Q: What surface of the target does this binder cover?

A: The target is a ubiquitin-like domain-containing protein from Rhizophagus. The binder, a nanobody, lies across several strands and their neighboring loops, a surface that mixes aliphatic and aromatic side chains with polar and acidic ones. Every structure and every shift in binding described here is a model's prediction, not a measurement.

Q: The target sequence is: MANISLNCLIVLVGDFNDVQCNAVHQTITISTGQHVSDLENAIRARLELEDVPLSLYQIHPGSVQENKIDSGDPISKYYKGQPDAEFFHVTVYSH

The starting nanobody is: DVQLVESGGGSVQAGGSLRLSCAASGRTYIILIMAWFRQAPGKEREFVVAILWRIGITSYADSVKGRFTISVDNAKDTVYLQMNSLKPEDTAVYYCAAFAVSPRPSKPYIYWGLGTQVTVSS

Backbone model:
Amino acid sequence: MANISLNCLIVLVGDFNDVQCNAVHQTITISTGQHVSDLENAIRARLELEDVPLSLYQIHPGSVQENKIDSGDPISKYYKGQPDAEFFHVTVYSH
Amino acid sequence: DVQLVESGGGSVQAGGSLRLSCAASGRTYIILIMAWFRQAPGKEREFVVAILWRIGITSYADSVKGRFTISVDNAKDTVYLQMNSLKPEDTAVYYCAAFAVSPRPSKPYIYWGLGTQVTVSS
Repeated sequence: MANISLNCLIVLVGDFNDVQCNAVHQTITISTGQHVSDLENAIRARLELEDVPLSLYQIHPGSVQENKIDSGDPISKYYKGQPDAEFFHVTVYSH
Repeated sequence: DVQLVESGGGSVQAGGSLRLSCAASGRTYIILIMAWFRQAPGKEREFVVAILWRIGITSYADSVKGRFTISVDNAKDTVYLQMNSLKPEDTAVYYCAAFAVSPRPSKPYIYWGLGTQVTVSS
């Protein structure tokens, strides 16, 4: 198990209505031995989004395709080690 | 760059329906939000509807709620706008827009289509 840093792009629901895009970049450090729910809680804590439901999607370097991440899964299912730091790794939608 | 091509515009009598399509193409960008805006002659461009690309949450302008429905086909990178119970005040050029970000951490950018004319006669 290893500590990894994930570049998360958090899309803020509702802000699009005024023609401005609001998406926040946050780098979150997490252990591959933890669960996706721990990552979700870290995101909530960073952005003060207590009790906000989140949907997380994995992005692979060199791809724009997003794949759903399930809250109940271990981080190690999606990330075996540190992904390339110059790319986004996760998109996060609040709802 | 994301390229957006609208289609489905035209003329219709009040009370009628039209369905607009917007096909997105381009590689290297993560689409976050797709939206429709409209602009009538002599007026500012106004928001119509948006959808969060992956989770399908929508936000409609009050003037179109209950009459317009947005949907997506992620497999075809296409969004649709079903417009029912059309009124003369819906007459405008309708623009598709995409909020997208590159895979490298950067600020999201808005990409615009060229627009499609919708004309509603009384």

Numbering runs sequentially along each chain, with no antibody scheme. In the first trial, would R to Y at binder position 104 make the binder better?

A: Probably not; it looks far worse. R104, in CDR3, rests against the target's F87. Tyrosine might seem a good partner for that ring, but the variant cannot be placed reliably. Losing a flexible, positive side chain near the target's E86 may be the problem.

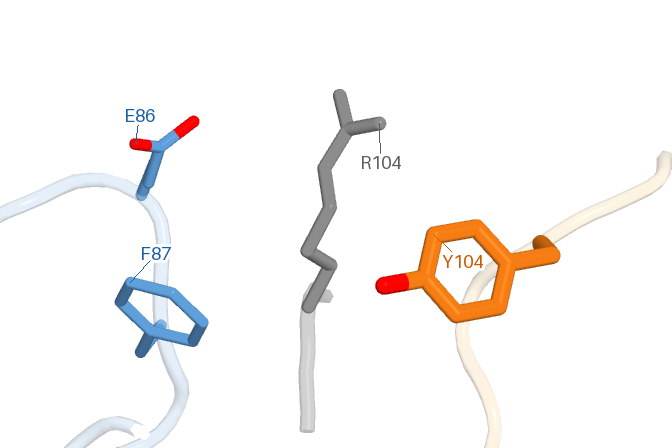
R to Y at 104, overlaid on the starting pose near target E86 and F87, with the old side chain gray, the new one orange and target residues blue. These views use one predicted model apiece and draw its polar contacts as dashes; only those that persist from model to model count as bonds in the text.

Q: Is I to Y at position 33 likely to make the binder stickier?

A: No, likely far less sticky. I33, in CDR1, presses against the target's F16. With tyrosine, no dependable binding arrangement emerges, perhaps because the larger ring lacks room.

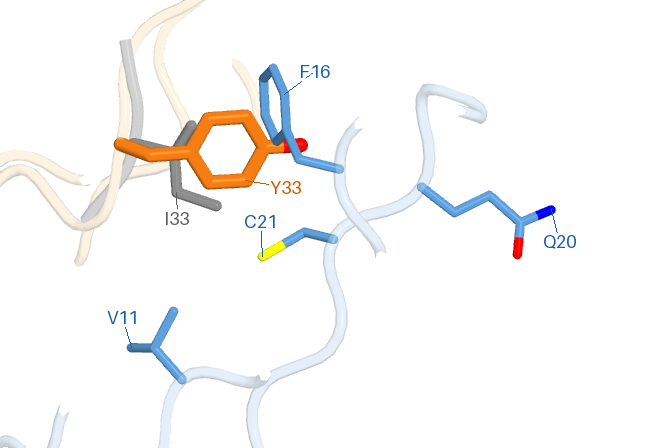
I to Y at 33, overlaid on the starting pose near target V11, F16, Q20 and C21.

Q: Does the variant with T to D at position 28 hold on more tightly?

A: Seemingly not; its predicted grip loosens sharply. T28, in CDR1, only grazes the target's V64, and aspartate leaves the placement uncertain. So faint a contact does not explain so large a loss.

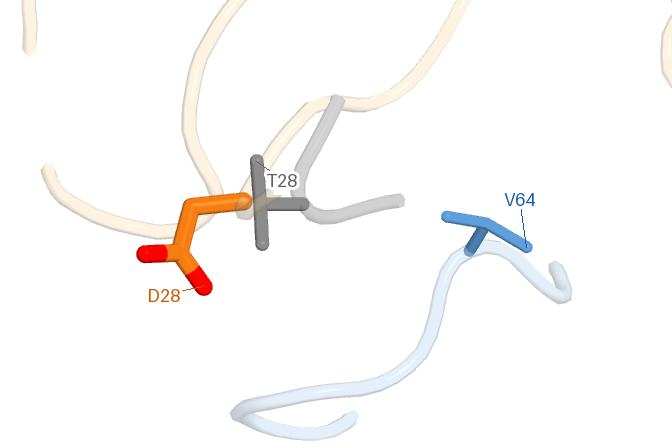
T to D at 28, beside target V64.

Q: Tell me whether Y to I at position 29 gains or loses affinity.

A: It is predicted to lose affinity. Y29, in CDR1, also just brushes the target's V64, and the isoleucine variant has no trustworthy pose. The ring may support the binder's own loop, though the contacts cannot show that.

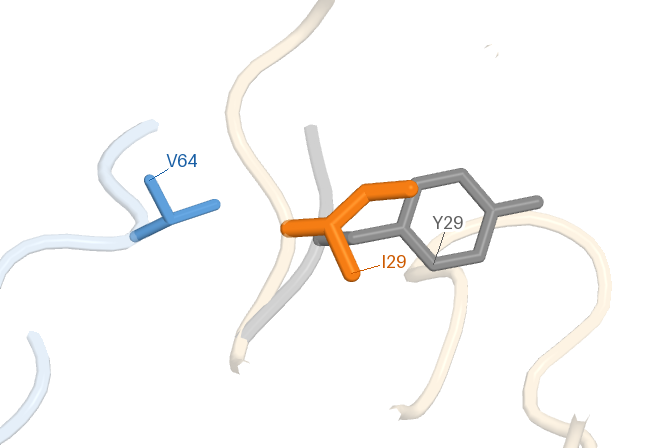
Y to I at 29, overlaid on the starting pose near target V64.

Q: Is P to L at position 105 expected to keep, gain or lose binding?

A: Likely to gain binding, and this variant becomes the current lead. P105, in CDR3, sits against the target's H25, F87 and F88. Leucine keeps those contacts, reaches N7 and E86, and forms a backbone hydrogen bond with E86. The binder's P103 also picks up the target's V64. Leucine reaches farther than proline and has the backbone NH that proline lacks, and either feature could help.

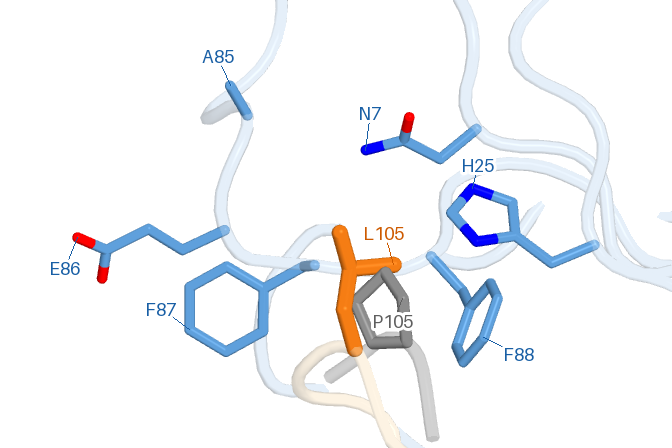
P to L at 105, among target N7, H25, E86, F87 and F88.

Q: With L105 carried forward, does Y to E at position 29 weaken or strengthen the grip?

A: It weakens the modelled grip greatly. Glutamate replaces the ring that skims the target's V64, and no convincing complex results. Both hydrophobic and acidic replacements fare poorly, which suggests that tyrosine itself matters here.

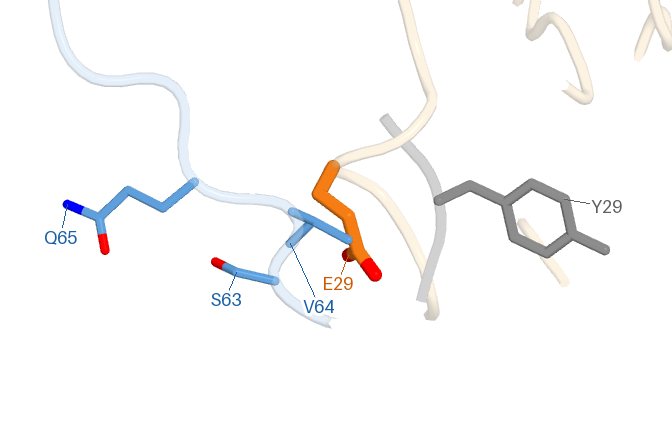
Y to E at 29, overlaid on the lead's pose near target S63, V64 and Q65.

Q: Would L to Q at position 52 make the binder better?

A: Probably not; it looks about the same, so the lead keeps leucine. L52, in CDR2, nestles against the target's V13 and F16. Glutamine makes only glancing contact with V13, Y93 and S94, and the binder's R54 loses packing against the target's E66. Leucine's hydrophobic contacts therefore seem dispensable.

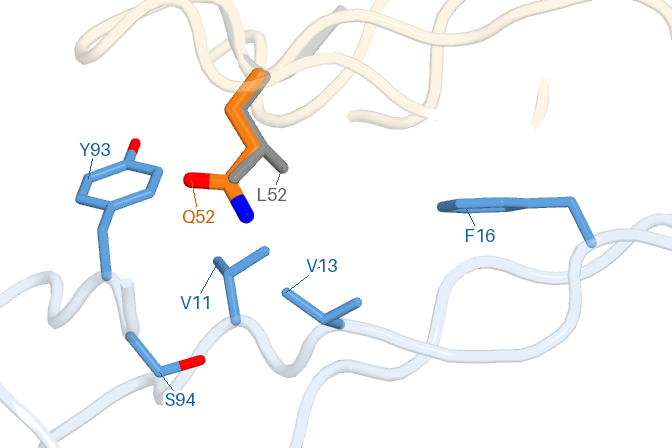
L to Q at 52, near target V13, F16, Y93 and S94.

Q: Is L to F at position 105 likely to make the binder stickier?

A: No, likely much less sticky. Phenylalanine retains the target's N7, H25 and F88 and the backbone hydrogen bond with E86, but gives up leucine's packing on E86 and F87. The hydrogen bond alone is apparently not enough, and a branched side chain seems to fit better than a flat ring.

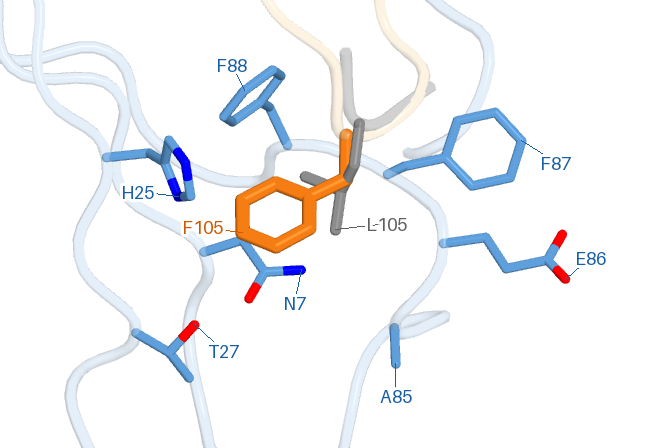
L to F at 105, among target N7, H25, E86, F87 and F88.

Q: Does the variant with I to V at position 30 hold on more tightly?

A: Seemingly not; its predicted grip is far looser. In the starting complex, I30 of CDR1 lies against the target's I59, V64 and E66. Valine is just one carbon smaller, yet its variant finds no reliable seat. Isoleucine's full reach may be needed.

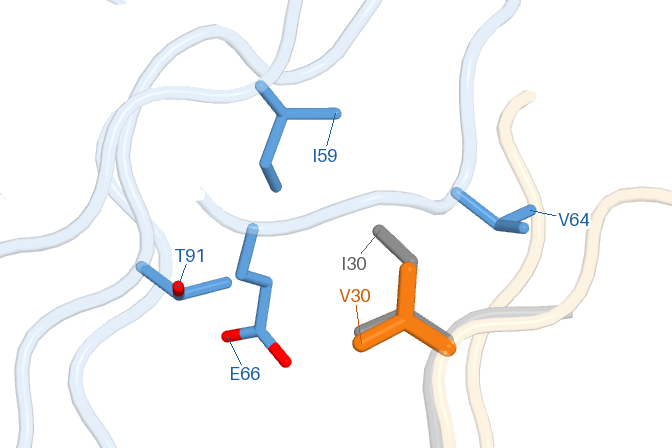
I to V at 30, overlaid on the lead's pose near target I59, V64 and E66.

Q: Tell me whether I to K at position 30 gains or loses affinity.

A: It loses a great deal of predicted affinity. Lysine could in principle pair with the target's E66, but no credible arrangement appears. Together with valine's result, this suggests that the target's I59 and V64 call for a closely fitted hydrophobic partner.

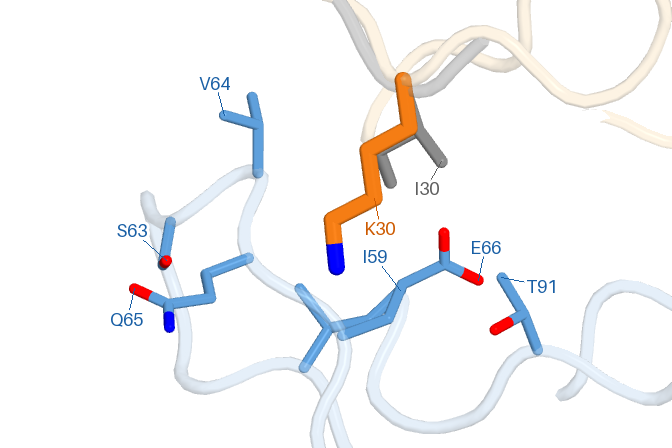
I to K at 30, overlaid on the lead's pose near target I59, V64 and E66.

Q: Is I to Y at position 110 expected to keep, gain or lose binding?

A: Likely to keep it, and the change is not adopted. I110, in CDR3, touches the target's V19 and Q20, while tyrosine touches only V19. Elsewhere, the binder's F99 gains the target's N22 and its P103 gains G62. These shifts may roughly offset one another.

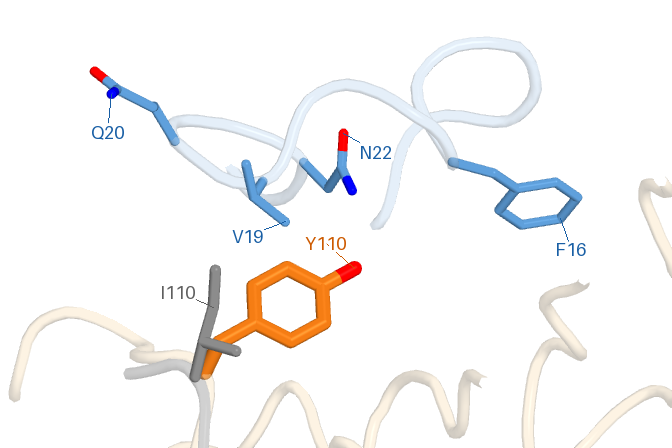
I to Y at 110, near target V19, Q20 and N22.

Q: Does F to K at position 99 weaken or strengthen the grip?

A: It strengthens the modelled grip, and K99 joins L105 in the current lead. F99, in CDR3, leans on the target's V19 and Q20. Lysine gives up Q20, stays against V19 and hydrogen-bonds to the backbone of C21. Its hydrocarbon stem can pack while its amino tip serves a backbone oxygen, a combination that plausibly suits this loop better than a nonpolar ring.

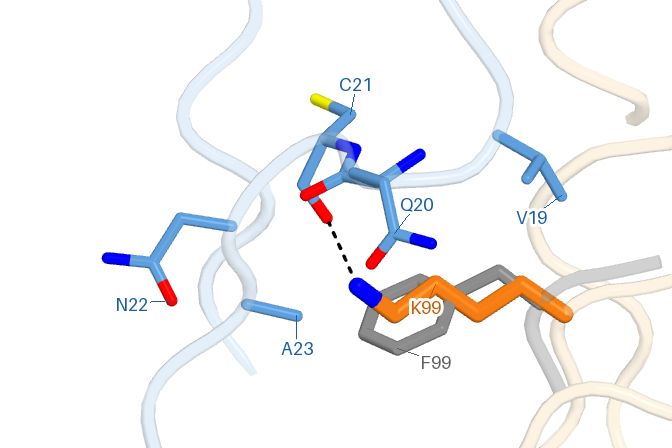
F to K at 99, beside target V19, Q20 and C21.

Q: Would I to E at position 55 make the binder better?

A: Probably not; it looks worse. I55, in CDR2, rests on the target's Y57 and Y93. Glutamate keeps both contacts and adds hydrogen bonds to Y57 and H95. The binder's I30 gains the target's E66, while its L52 trades F16 for Y93. The new bonds may not repay the cost of pulling a charge out of water against aromatic rings.

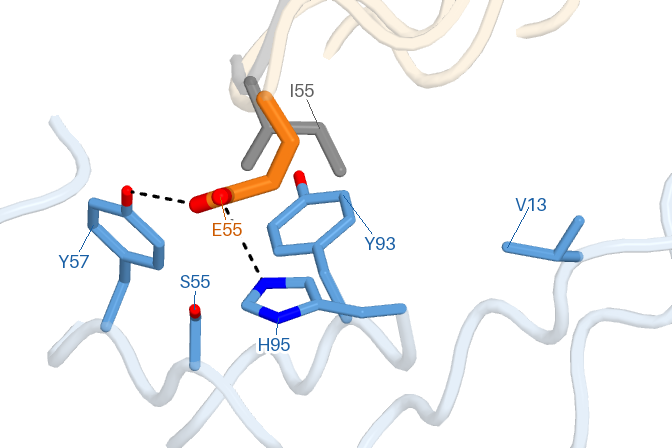
I to E at 55, near target Y57, Y93 and H95.

Q: Is L to Y at position 32 likely to make the binder stickier?

A: No, likely far less sticky. L32, in CDR1, fits against L9 and V11 on a target strand. With tyrosine the docking is uncertain, so this aliphatic patch may not accommodate a larger ring with a polar tip.

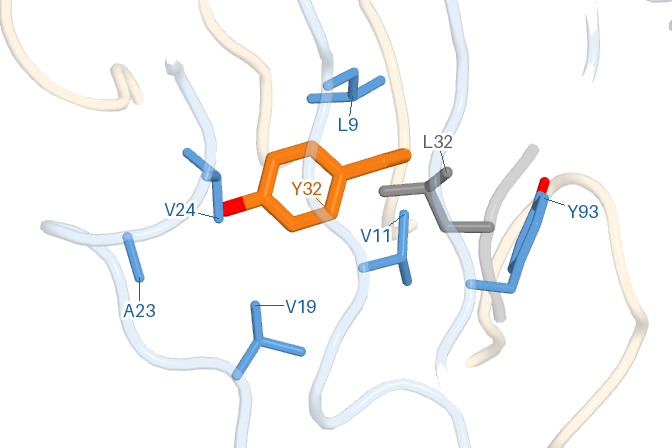
L to Y at 32, overlaid near target L9, V11 and Y93.

Q: Does the variant with R to V at position 54 hold on more tightly?

A: Seemingly not; its predicted grip loosens. R54, in CDR2, lies against the target's Y57, E66 and Y93 and forms a salt bridge with E66. Valine still touches all three, and the binder's I30 gains E66, but the salt bridge disappears. That points to the charge pairing as arginine's advantage.

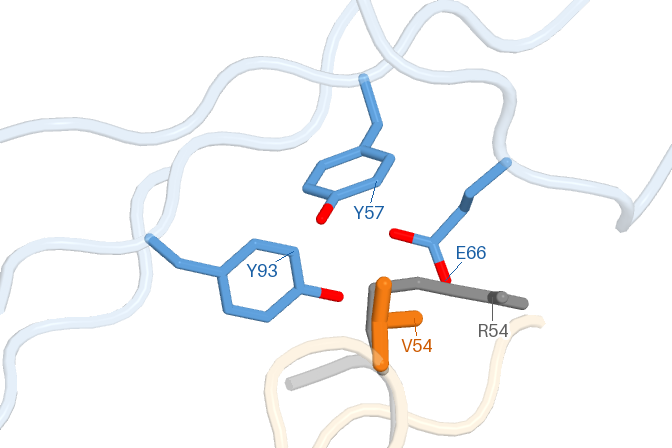
R to V at 54, among target Y57, E66 and Y93.

Q: Tell me whether I to D at position 33 gains or loses affinity.

A: Predicted affinity falls steeply. In the current lead, I33 contacts the target's F16, V19 and C21. Aspartate would bring a charge into this hydrophobic cluster, and the variant has no well-defined pose. Given tyrosine's result too, the site seems to favor a compact, nonpolar side chain.

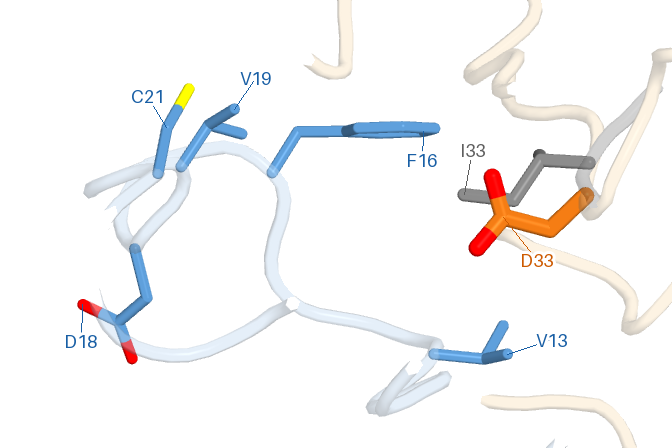
I to D at 33, near target F16, D18, V19 and C21.

Q: Is P to V at position 103 expected to keep, gain or lose binding?

A: Likely to lose binding, by a wide margin. P103, in CDR3, makes a backbone hydrogen bond with the target's F88. Valine could offer the same backbone oxygen, yet its variant cannot be positioned with confidence. Proline's rigid ring may hold the loop in shape for that bond.

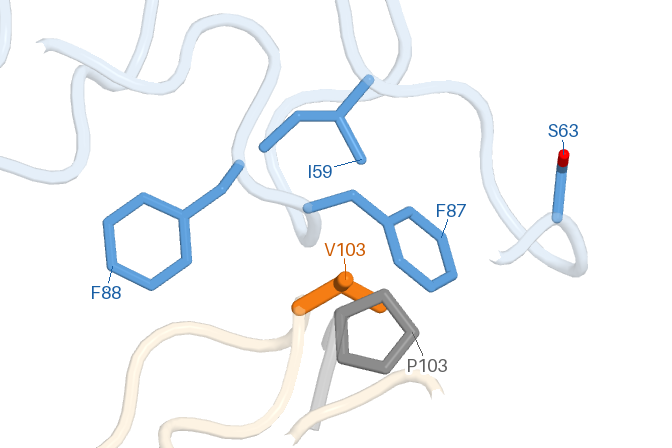
P to V at 103, near target I59, S63, F87 and F88.

Q: Does S to L at position 59 weaken or strengthen the grip?

A: It weakens the modelled grip severely. S59, in CDR2, sits against the target's F16 and N17, whereas leucine keeps only F16. The binder's framework residue F47 shifts from the target's D18 to F16, and its K99 gains packing on C21. Leucine's bulk may disturb the fit along this loop.

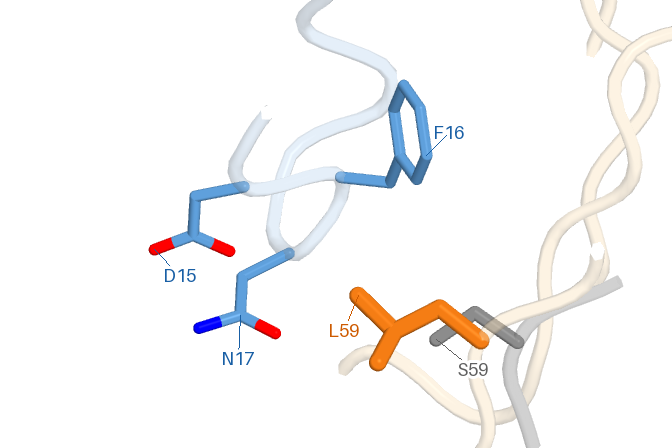
S to L at 59, beside target D15, F16 and N17.

Q: Which design comes out best overall?

A: The one carrying P to L at position 105 and F to K at position 99. Its predicted binding is far better than the starting design's, though confidence in the modelled interface is only moderate.

Its sequence is: DVQLVESGGGSVQAGGSLRLSCAASGRTYIILIMAWFRQAPGKEREFVVAILWRIGITSYADSVKGRFTISVDNAKDTVYLQMNSLKPEDTAVYYCAAKAVSPRLSKPYIYWGLGTQVTVSS

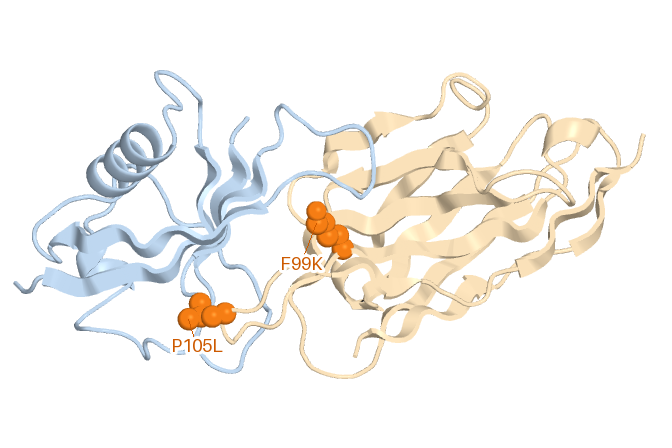
The whole final complex, with the target pale blue, the binder pale orange and the side chains that differ from the start as orange spheres.

Q: What does this target want from a binder?

A: The predictions favor closely fitted aliphatic side chains: binder I30 on target I59 and V64, L32 on L9 and V11, I33 on F16, V19 and C21, I55 on Y57 and Y93, and L105 among N7, H25, F87 and F88.

They also favor well-placed positive groups. Binder R54 pairs with target E66, R104 pairs with E86 in the final model, and K99 reaches the backbone of C21. Proline is preferred at binder position 103, which bonds to the target's F88 backbone, and a small serine at 59. T28 and Y29 seem worth keeping despite their faint contacts, while 52 and 110 tolerate the replacements tried.

The predictions argue against aromatic rings at binder positions 32, 33, 104 and 105, acids at 28, 29, 33 and 55, a shorter or charged side chain at 30, and added bulk at 59.